# Nanobody swaps against Carrier domain-containing protein

The target, Carrier domain-containing protein: MRDRIKDIVFQALKELNAELEINIFDELSENTAIYENLESINLLDLIVEIEDLLQKEFGKYIQIADENSMNVEQTIFKTIASTIDGILEKVS

The starting nanobody, numbered sequentially along the chain: QVQLVESGGGLVQVGGSLRLSCVVSGSVTELLYVGWYRQAPGKRREMVADIRHSGRKNYAGSVKGRFTISRDNAKKTSYLQMNNVKPEDTGVYYCRLLNFGNYWGQGTQVTVSS

Here is the predicted structure of the unmutated complex.
């Protein structure tokens, strides 16, 4: 399960790189910071891309955006690792 | 306070057309992300179409070529043009705004009859 979510998060970040024509996420590890490296508007794009990929993988819409997504203290999007773990809780 | 109100739903014959509207009210300067989702009875909610802040549009494969999403930021309104509708398009259609908060409308029923 976690490996499938990791692949989705990595794919979403690579698609964000291509869409924004940036290279922040060219080399990915689970320690890679997300929240601090993105403008808030681009985090919205990432959230939607992850939700789209989750729907393709699991055959259902899983909402990962919530009231805490833009809160630096509460967001799951601090790192790739925290993002994967936060999504794993929502799909389990 | 942000509110989304869908309208334009109803009964439509197979092969017909219908236009849905989603009007956003409240403290919103721009529609950054707008999506249209649908849920048929006994099925799970699915994305139908969305438009990103860049203006990029995405469609579910089942509606591609038949549905068109658009956005009018001056009117704070999104539209879903549904053409050549099929029985499988029947369901409740929800608009969604992702604008530093996540907001859903209450939905509008679309029923496709033969």
């Amino acid at each position: 399960m976690r490996d499938r979510i990791k692949d989705i998060v990595f794919q979403a970040l690579k698609e964000l790189n291509a869409e924004l024509e940036i290279n922040i996420f060219d080399e990915l590890s689970e320690n890679t910071a997300i929240y601090e490296n993105l403008e808030s508007i681009n985090l919205l794009d990432l959230i939607v891309e992850i939700e789209d990929l989750l729907q393709k993988e699991f055959g259902k819409y899983i909402q990962i955006a919530d009231e805490n997504s833009m809160n630096v203290e509460q967001t799951i999007f601090k790192t790739i690792a925290s993002t994967i773990d936060g999504i794993l809780e929502k799909v389990s | 306070q942000v509110q989304l109100v869908e309208s334009g739903g109803g009964l439509v014959q197979v092969g017909g057309s219908l236009r849905l509207s989603c009007v956003v009210s409240g403290s919103v300067t721009e529609l950054l992300y707008v999506g249209w989702y649908r849920q048929a009875p006994g099925k799970r909610r699915e994305m139908v179409a969305d438009i990103r802040h860049s203006g990029r549009k995405n469609y579910a494969g089942s509606v591609k070529g038949r549905f068109t999403i658009s956005r009018d930021n001056a009117k704070k309104t999104s539209y879903l043009q549904m053409n050549n509708v099929k029985p499988e398009d029947t369901g409740v259609y929800y608009c969604r705004l992702l604008n530093f908060g996540n907001y859903w409308g209450q939905g509008t029923q679309v029923t496709v009859s033969s």

All structures and changes in binding here are computed, not measured.

## Design 1

Does R52->N in the binder's CDR2 favour binding or disfavour it?

Prediction: Neither, it seems, so the starting nanobody remains the baseline. R52 lies against target V48 and forms salt bridges with target E49 and D52, whereas the shorter, neutral asparagine only grazes target D45. The contacts don't explain why this loss costs so little.

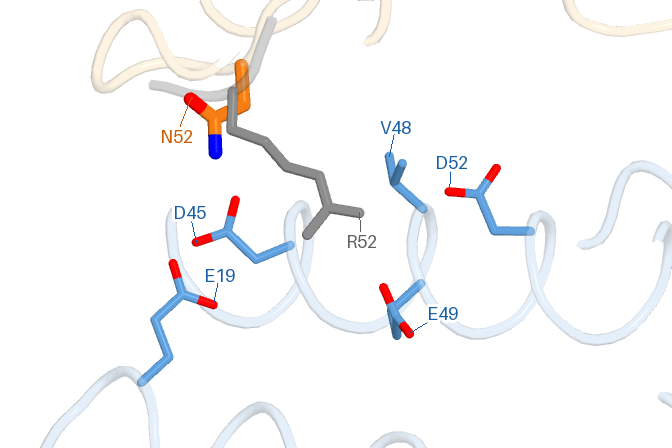
R52->N near target E19, D45, V48, E49 and D52, with the old side chain gray, the new one orange and the target's residues blue. These views use one predicted model apiece and draw its polar contacts as dashes; a bond that most other predictions lack is treated as absent in the text.

## Design 2

Does L32->D in CDR1 hurt binding?

Prediction: No, binding is essentially unchanged, and the baseline stays. Leucine rests on the hydrophobic target residues I41 and L44. Charged aspartate makes no lasting contact, and binder N102 leaves target A65, yet these losses appear tolerable.

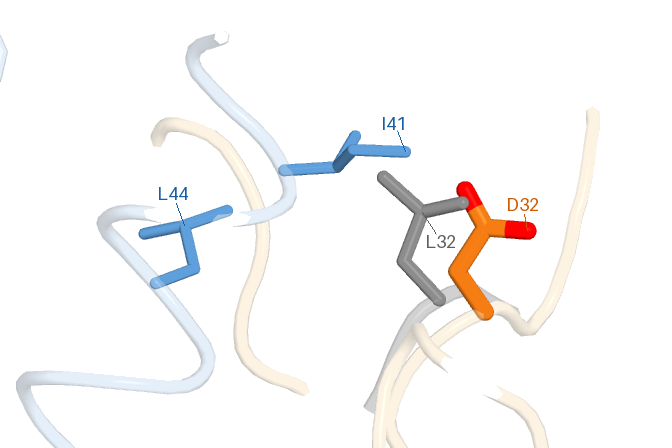
L32->D beside target I41 and L44.

## Design 3

With E30->S + R56->K, would you call the binder stronger or weaker?

Prediction: Neither; comparable to the baseline, which stands. CDR1 position 30 doesn't engage the target with either side chain. In CDR2, lysine keeps arginine's positive charge and its salt bridge to target E19. Binder N102 again loses target A65.

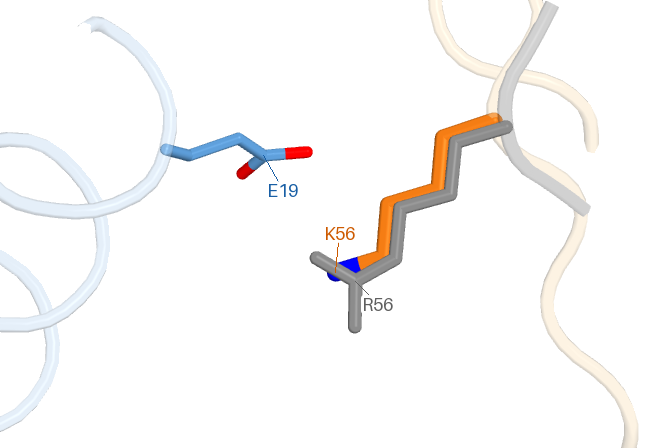
R56->K with target E19.

## Design 4

Is the D50->P + N99->D variant a poorer binder than the baseline?

Prediction: Yes, a poorer binder, and it is dropped. In the baseline, CDR2's D50 sits near the like-charged target D52, and CDR3's N99 brushes target L44. The variant can't be placed reliably on the target, so its contacts are unknown. Proline may distort the backbone, or the new aspartate may suit this surface badly.

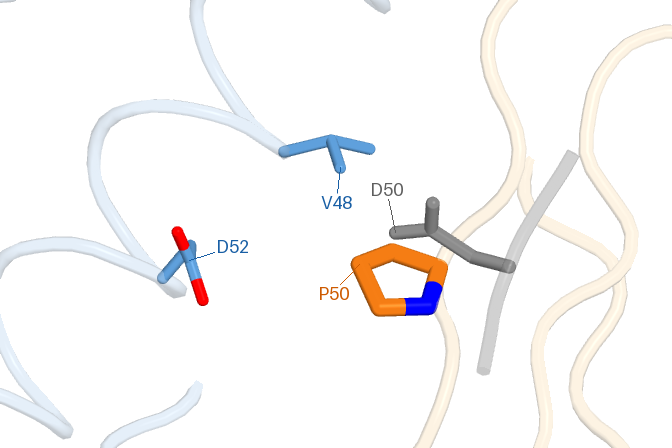
D50->P near target V48 and D52.

## Design 5

Does D50->H improve binding, or is it a liability?

Prediction: It improves binding and becomes the baseline. Aspartate holds a negative charge close to target D52. Histidine hydrogen-bonds to that residue and fits against both it and target V48. Trading repulsion for a polar partner probably explains the gain, which comes although binder N102 loses target A65.

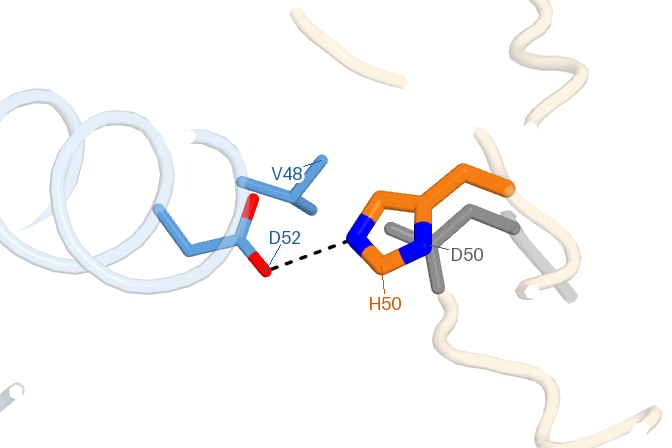
D50->H with target V48 and D52.

## Design 6

Does S54->K + R56->K, both in CDR2, favour binding or disfavour it?

Prediction: Neither, it seems, and the baseline holds. Position 54 forms no persistent contact as serine or lysine, so the added charge finds no partner. K56 preserves the salt bridge to target E19.

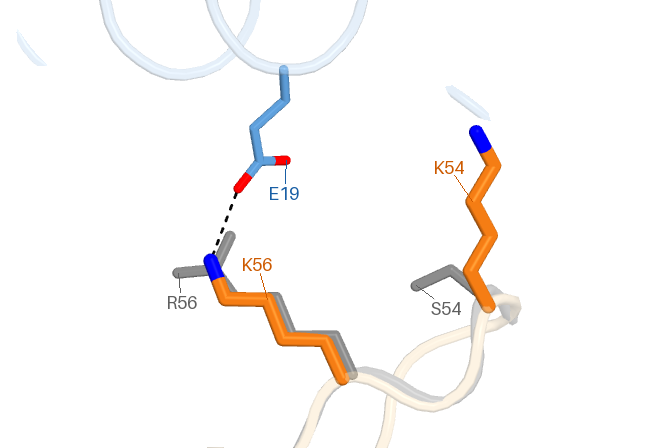
S54->K + R56->K near target E19.

## Design 7

Does L98->M in CDR3 hurt binding?

Prediction: No, binding is essentially unchanged, so leucine stays. L98 touches target L44 and A65, while flexible methionine keeps L44 and exchanges A65 for I47. This looks like an even trade of hydrophobic contacts.

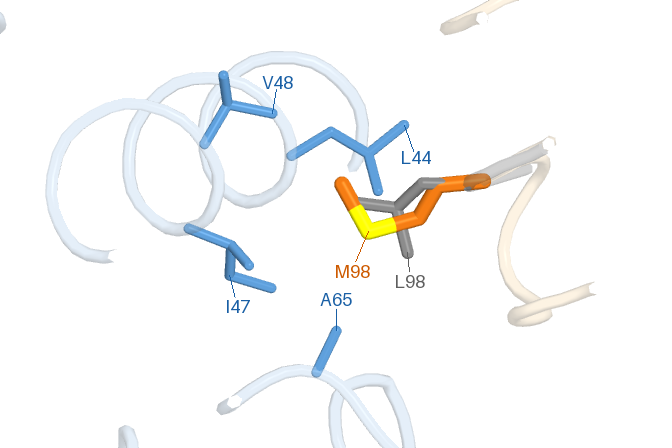
L98->M among target L44, I47, V48 and A65.

## Design 8

Would H50->D + F100->G make a stronger or weaker binder?

Prediction: Weaker, and neither swap is kept. Aspartate gives up histidine's hydrogen bond and packing and restores the like charge beside target D52. In CDR3, glycine loses phenylalanine's contacts with target S40, L44 and M70, while binder R52 gains target V48. Design 5 suggests that position 50 accounts for at least part of the decline.

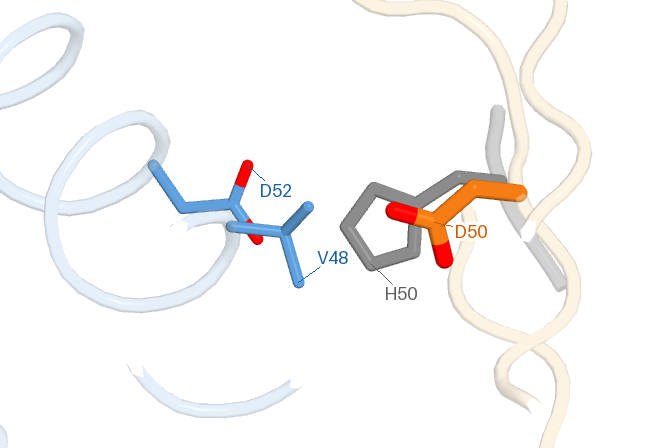
H50->D beside target V48 and D52.

## Design 9

Is the S54->K variant a poorer binder than the baseline?

Prediction: No, an equivalent binder, and serine stays. S54 has no regular partner, and the longer lysine only skims target L20, apparently too lightly to matter.

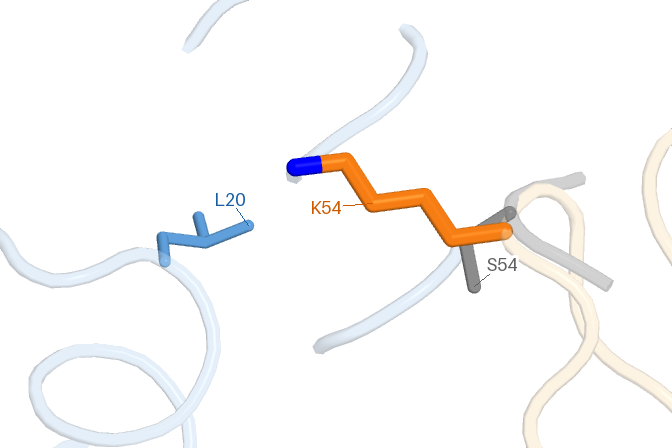
S54->K near target L20.

## Design 10

Does L98->F + F100->N improve binding, or is it a liability?

Prediction: Neither; it's neutral, leaving the baseline in place. The larger F98 keeps target L44 and A65 and adds I47 and V48. Polar N100 retains only a faint touch on target M70, where phenylalanine also covered S40 and L44. The gain and loss within CDR3 may cancel.

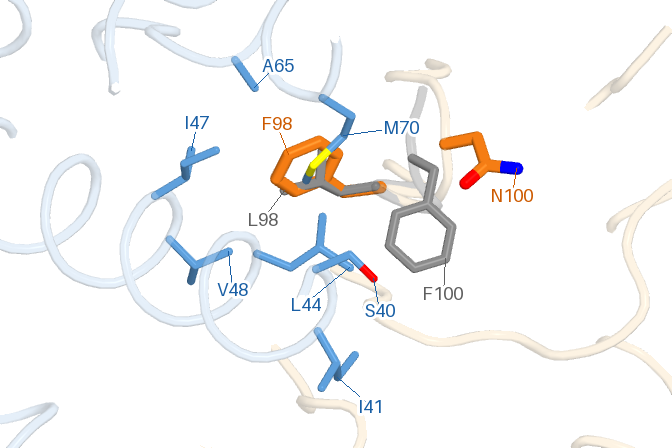
L98->F + F100->N with target S40, I41, L44, I47, V48, A65 and M70.

## Design 11

Does N99->A favour binding or disfavour it?

Prediction: Neither, it seems, so the swap is not kept. N99 has no stable contact in this baseline, and the small alanine merely brushes target L44 and M70.

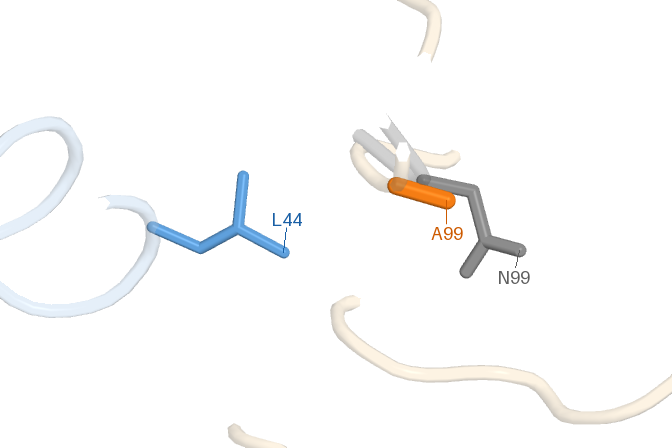
N99->A near target L44.

## Design 12

Does Y33->W in CDR1 hurt binding?

Prediction: No, binding is essentially unchanged, and the baseline stays. Both aromatic side chains lean on target V48, so the bigger ring finds no new partner. Binder R52 and R56 gain packing against target D45 and E19, respectively, without evident benefit.

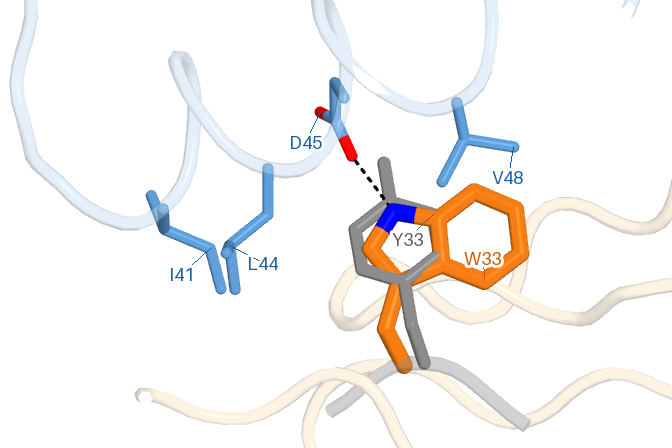
Y33->W with target I41, L44, D45 and V48.

## Design 13

With Y33->I + N102->S, would you call the binder stronger or weaker?

Prediction: Stronger, and both swaps enter the baseline. I33 meets target L44 as well as V48, and its branched hydrocarbon may fit this helical patch better than tyrosine's ring. In CDR3, S102 keeps asparagine's hydrogen bond to target Q63. Binder R52 and R56 gain the same packing as in design 12. Neither swap is tested alone, so the credit belongs to the pair.

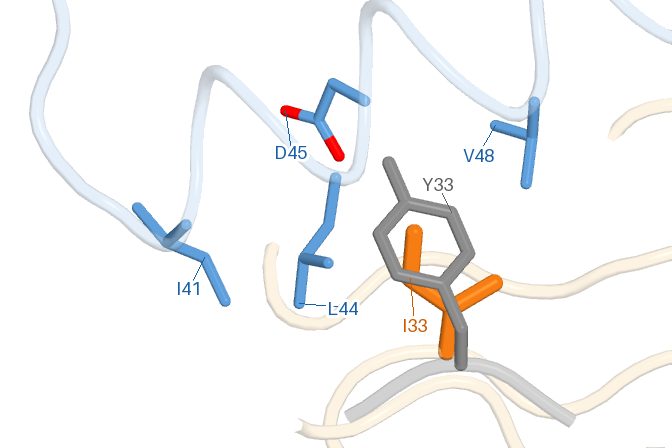
Y33->I with target I41, L44, D45 and V48.

## Design 14

Is the L32->P + F100->E + S102->I variant a poorer binder than the baseline?

Prediction: No, it is a better binder and becomes the baseline. P32 keeps leucine's contacts with target I41 and L44 and may stiffen CDR1. E100 only grazes target M70, whereas phenylalanine lay against it and S40. I102 replaces a hydrogen bond to target Q63 with packing, and binder R52 leaves target D45. These contacts offer no clear explanation, and no single swap can be credited.

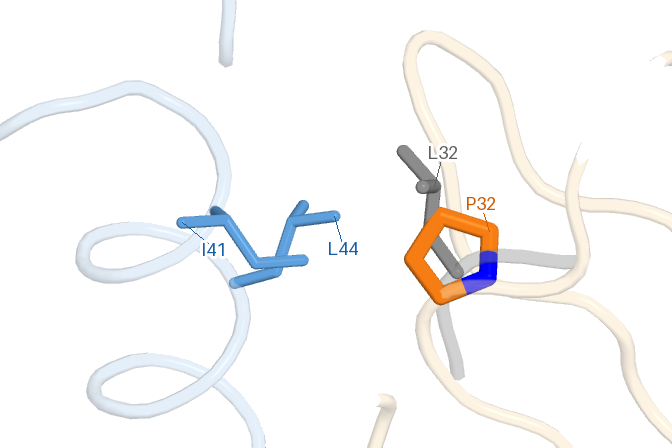
L32->P beside target I41 and L44.

## Design 15

Does S54->K + N99->A improve binding, or is it a liability?

Prediction: It's a liability and is discarded. Unlike serine, K54 lightly touches target E19 and L20, while A99 keeps a faint contact with target L44 but loses M70.

The larger changes lie elsewhere. Binder P32 loses target L44, I33 shifts from target V48 to D45, and framework R45 loses a backbone hydrogen bond to target Y61. Binder R52 gains target D45 and V48. Each swap was neutral on an earlier baseline, so this one may tolerate them less well.

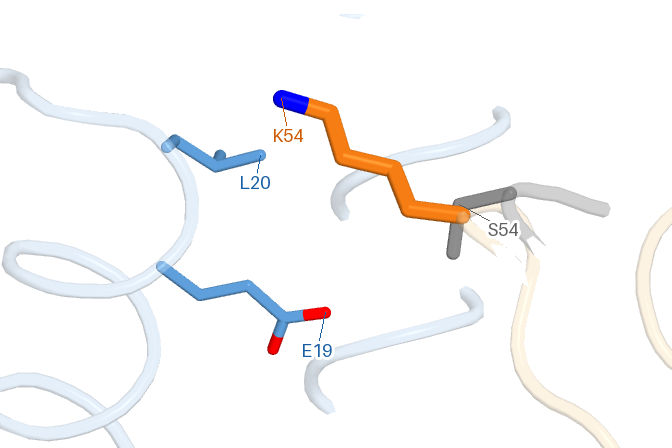
S54->K near target E19 and L20.

## Design 16

Does H50->V favour binding or disfavour it?

Prediction: It disfavours it heavily, so histidine stays. Valine still reaches target V48 but loses the packing and hydrogen bond with target D52, probably leaving that carboxylate without a good partner.

Binder P32, R45 and L98 also lose their contacts with target L44, Y61 and I47, respectively. New contacts from binder I33, M47 and I102 to target D45, D52 and A65 evidently don't compensate.

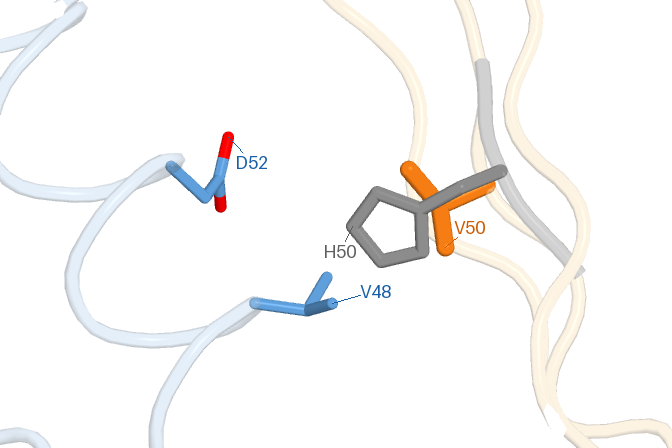
H50->V with target V48 and D52.

## Design 17

Does S54->K + L98->M + N99->A hurt binding?

Prediction: Yes, it hurts binding, and the baseline stands. K54 newly settles against target L20, M98 adds target V48 to L44 and I47, and A99 loses the light touch on target M70. Binder R52 also gains target V48.

However, binder P32 loses target L44, I33 moves from target V48 to I41 and D45, and I102 leaves target Q63. This rearrangement may outweigh the added contacts.

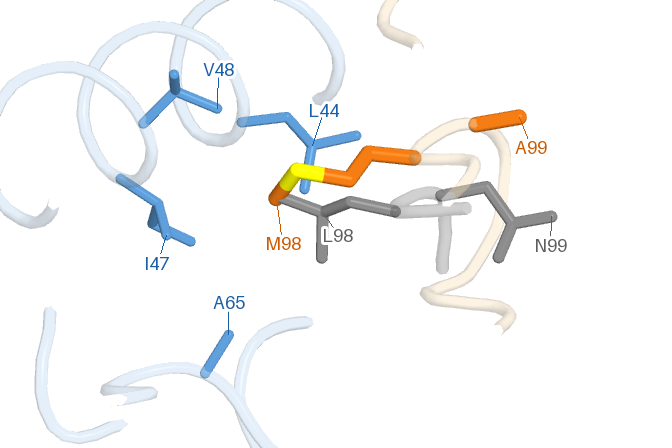
L98->M + N99->A among target L44, I47, V48 and A65.

## Design 18

Would S54->K alone make this baseline a stronger or weaker binder?

Prediction: Weaker, so serine stays. Neither side chain holds on to the target, but binder P32 loses target L44 and L98 loses target I47. The same swap was neutral in design 9, suggesting an indirect cost that depends on the rest of the binder.

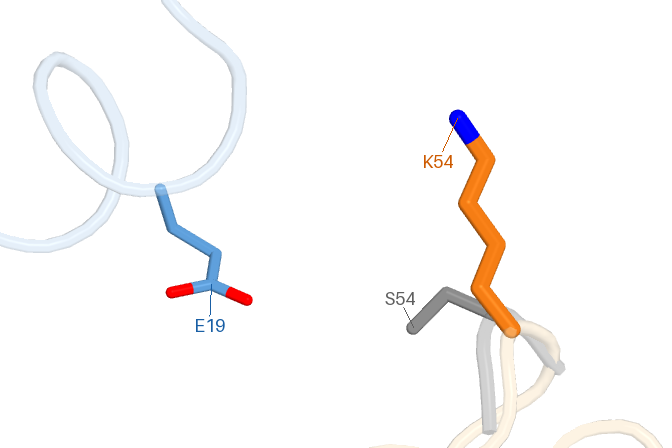
S54->K near target E19.

## Design 19

Is the S54->K + R56->K variant a poorer binder than the baseline?

Prediction: Yes, a poorer binder, and it is set aside. K54 gains target L20, while K56 still lies against target E19 but lacks arginine's salt bridge. Binder P32 and L98 again lose target L44 and I47, I33 moves from target V48 to I41 and D45, and R52 gains V48. Since S54->K alone is unfavourable here, R56->K need not be the cause.

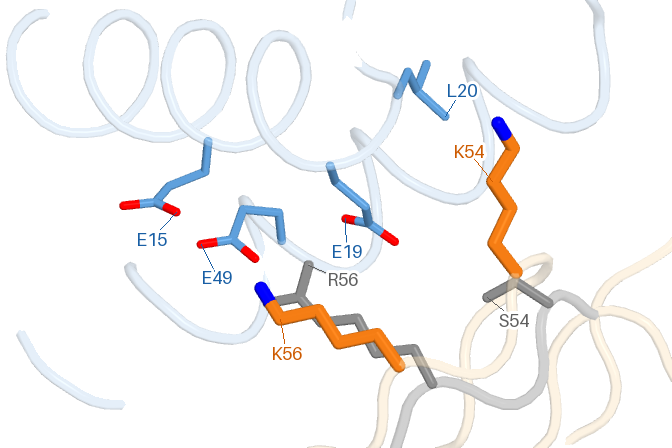
S54->K + R56->K near target E15, E19, L20 and E49.

## The best design

Design 14 is the best overall, carrying L32->P + Y33->I + D50->H + F100->E + N102->I relative to the start. It is predicted to bind far better than the starting nanobody, with a confidently modelled interface.

Its sequence: QVQLVESGGGLVQVGGSLRLSCVVSGSVTELPIVGWYRQAPGKRREMVAHIRHSGRKNYAGSVKGRFTISRDNAKKTSYLQMNNVKPEDTGVYYCRLLNEGIYWGQGTQVTVSS

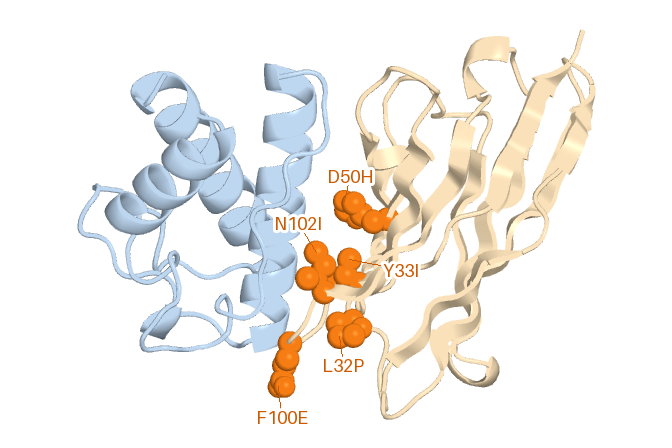
The final complex, with the target pale blue, the binder pale orange and the side chains that differ from the start as orange spheres.

## What does this target want from a binder?

Most clearly, the predictions favour a polar partner for target D52. Histidine at binder position 50 hydrogen-bonds to it while also touching target V48.

They also favour nonpolar cover for the helical patch of target I41, L44, I47 and V48, supplied by binder P32, I33 and L98, with H53 alongside. Extra bulk at position 33 brings no predicted gain, and position 100 need not be aromatic.

Positive side chains meet the target's glutamates: binder R52 pairs with target E19 and E49, R56 with E19, and R96 with E51, although R52 proves replaceable in the starting design. Binder Y37, R45, R96 and W104 hold target loop residue Y61, while I102 rests on target Q63 and M47 makes a backbone hydrogen bond to target Q55. Apart from position 102, those loop and backbone contacts are not tested by swaps.

The predictions argue against aspartate or valine at binder position 50, against D50->P + N99->D together, and against lysine at position 54 in the final design.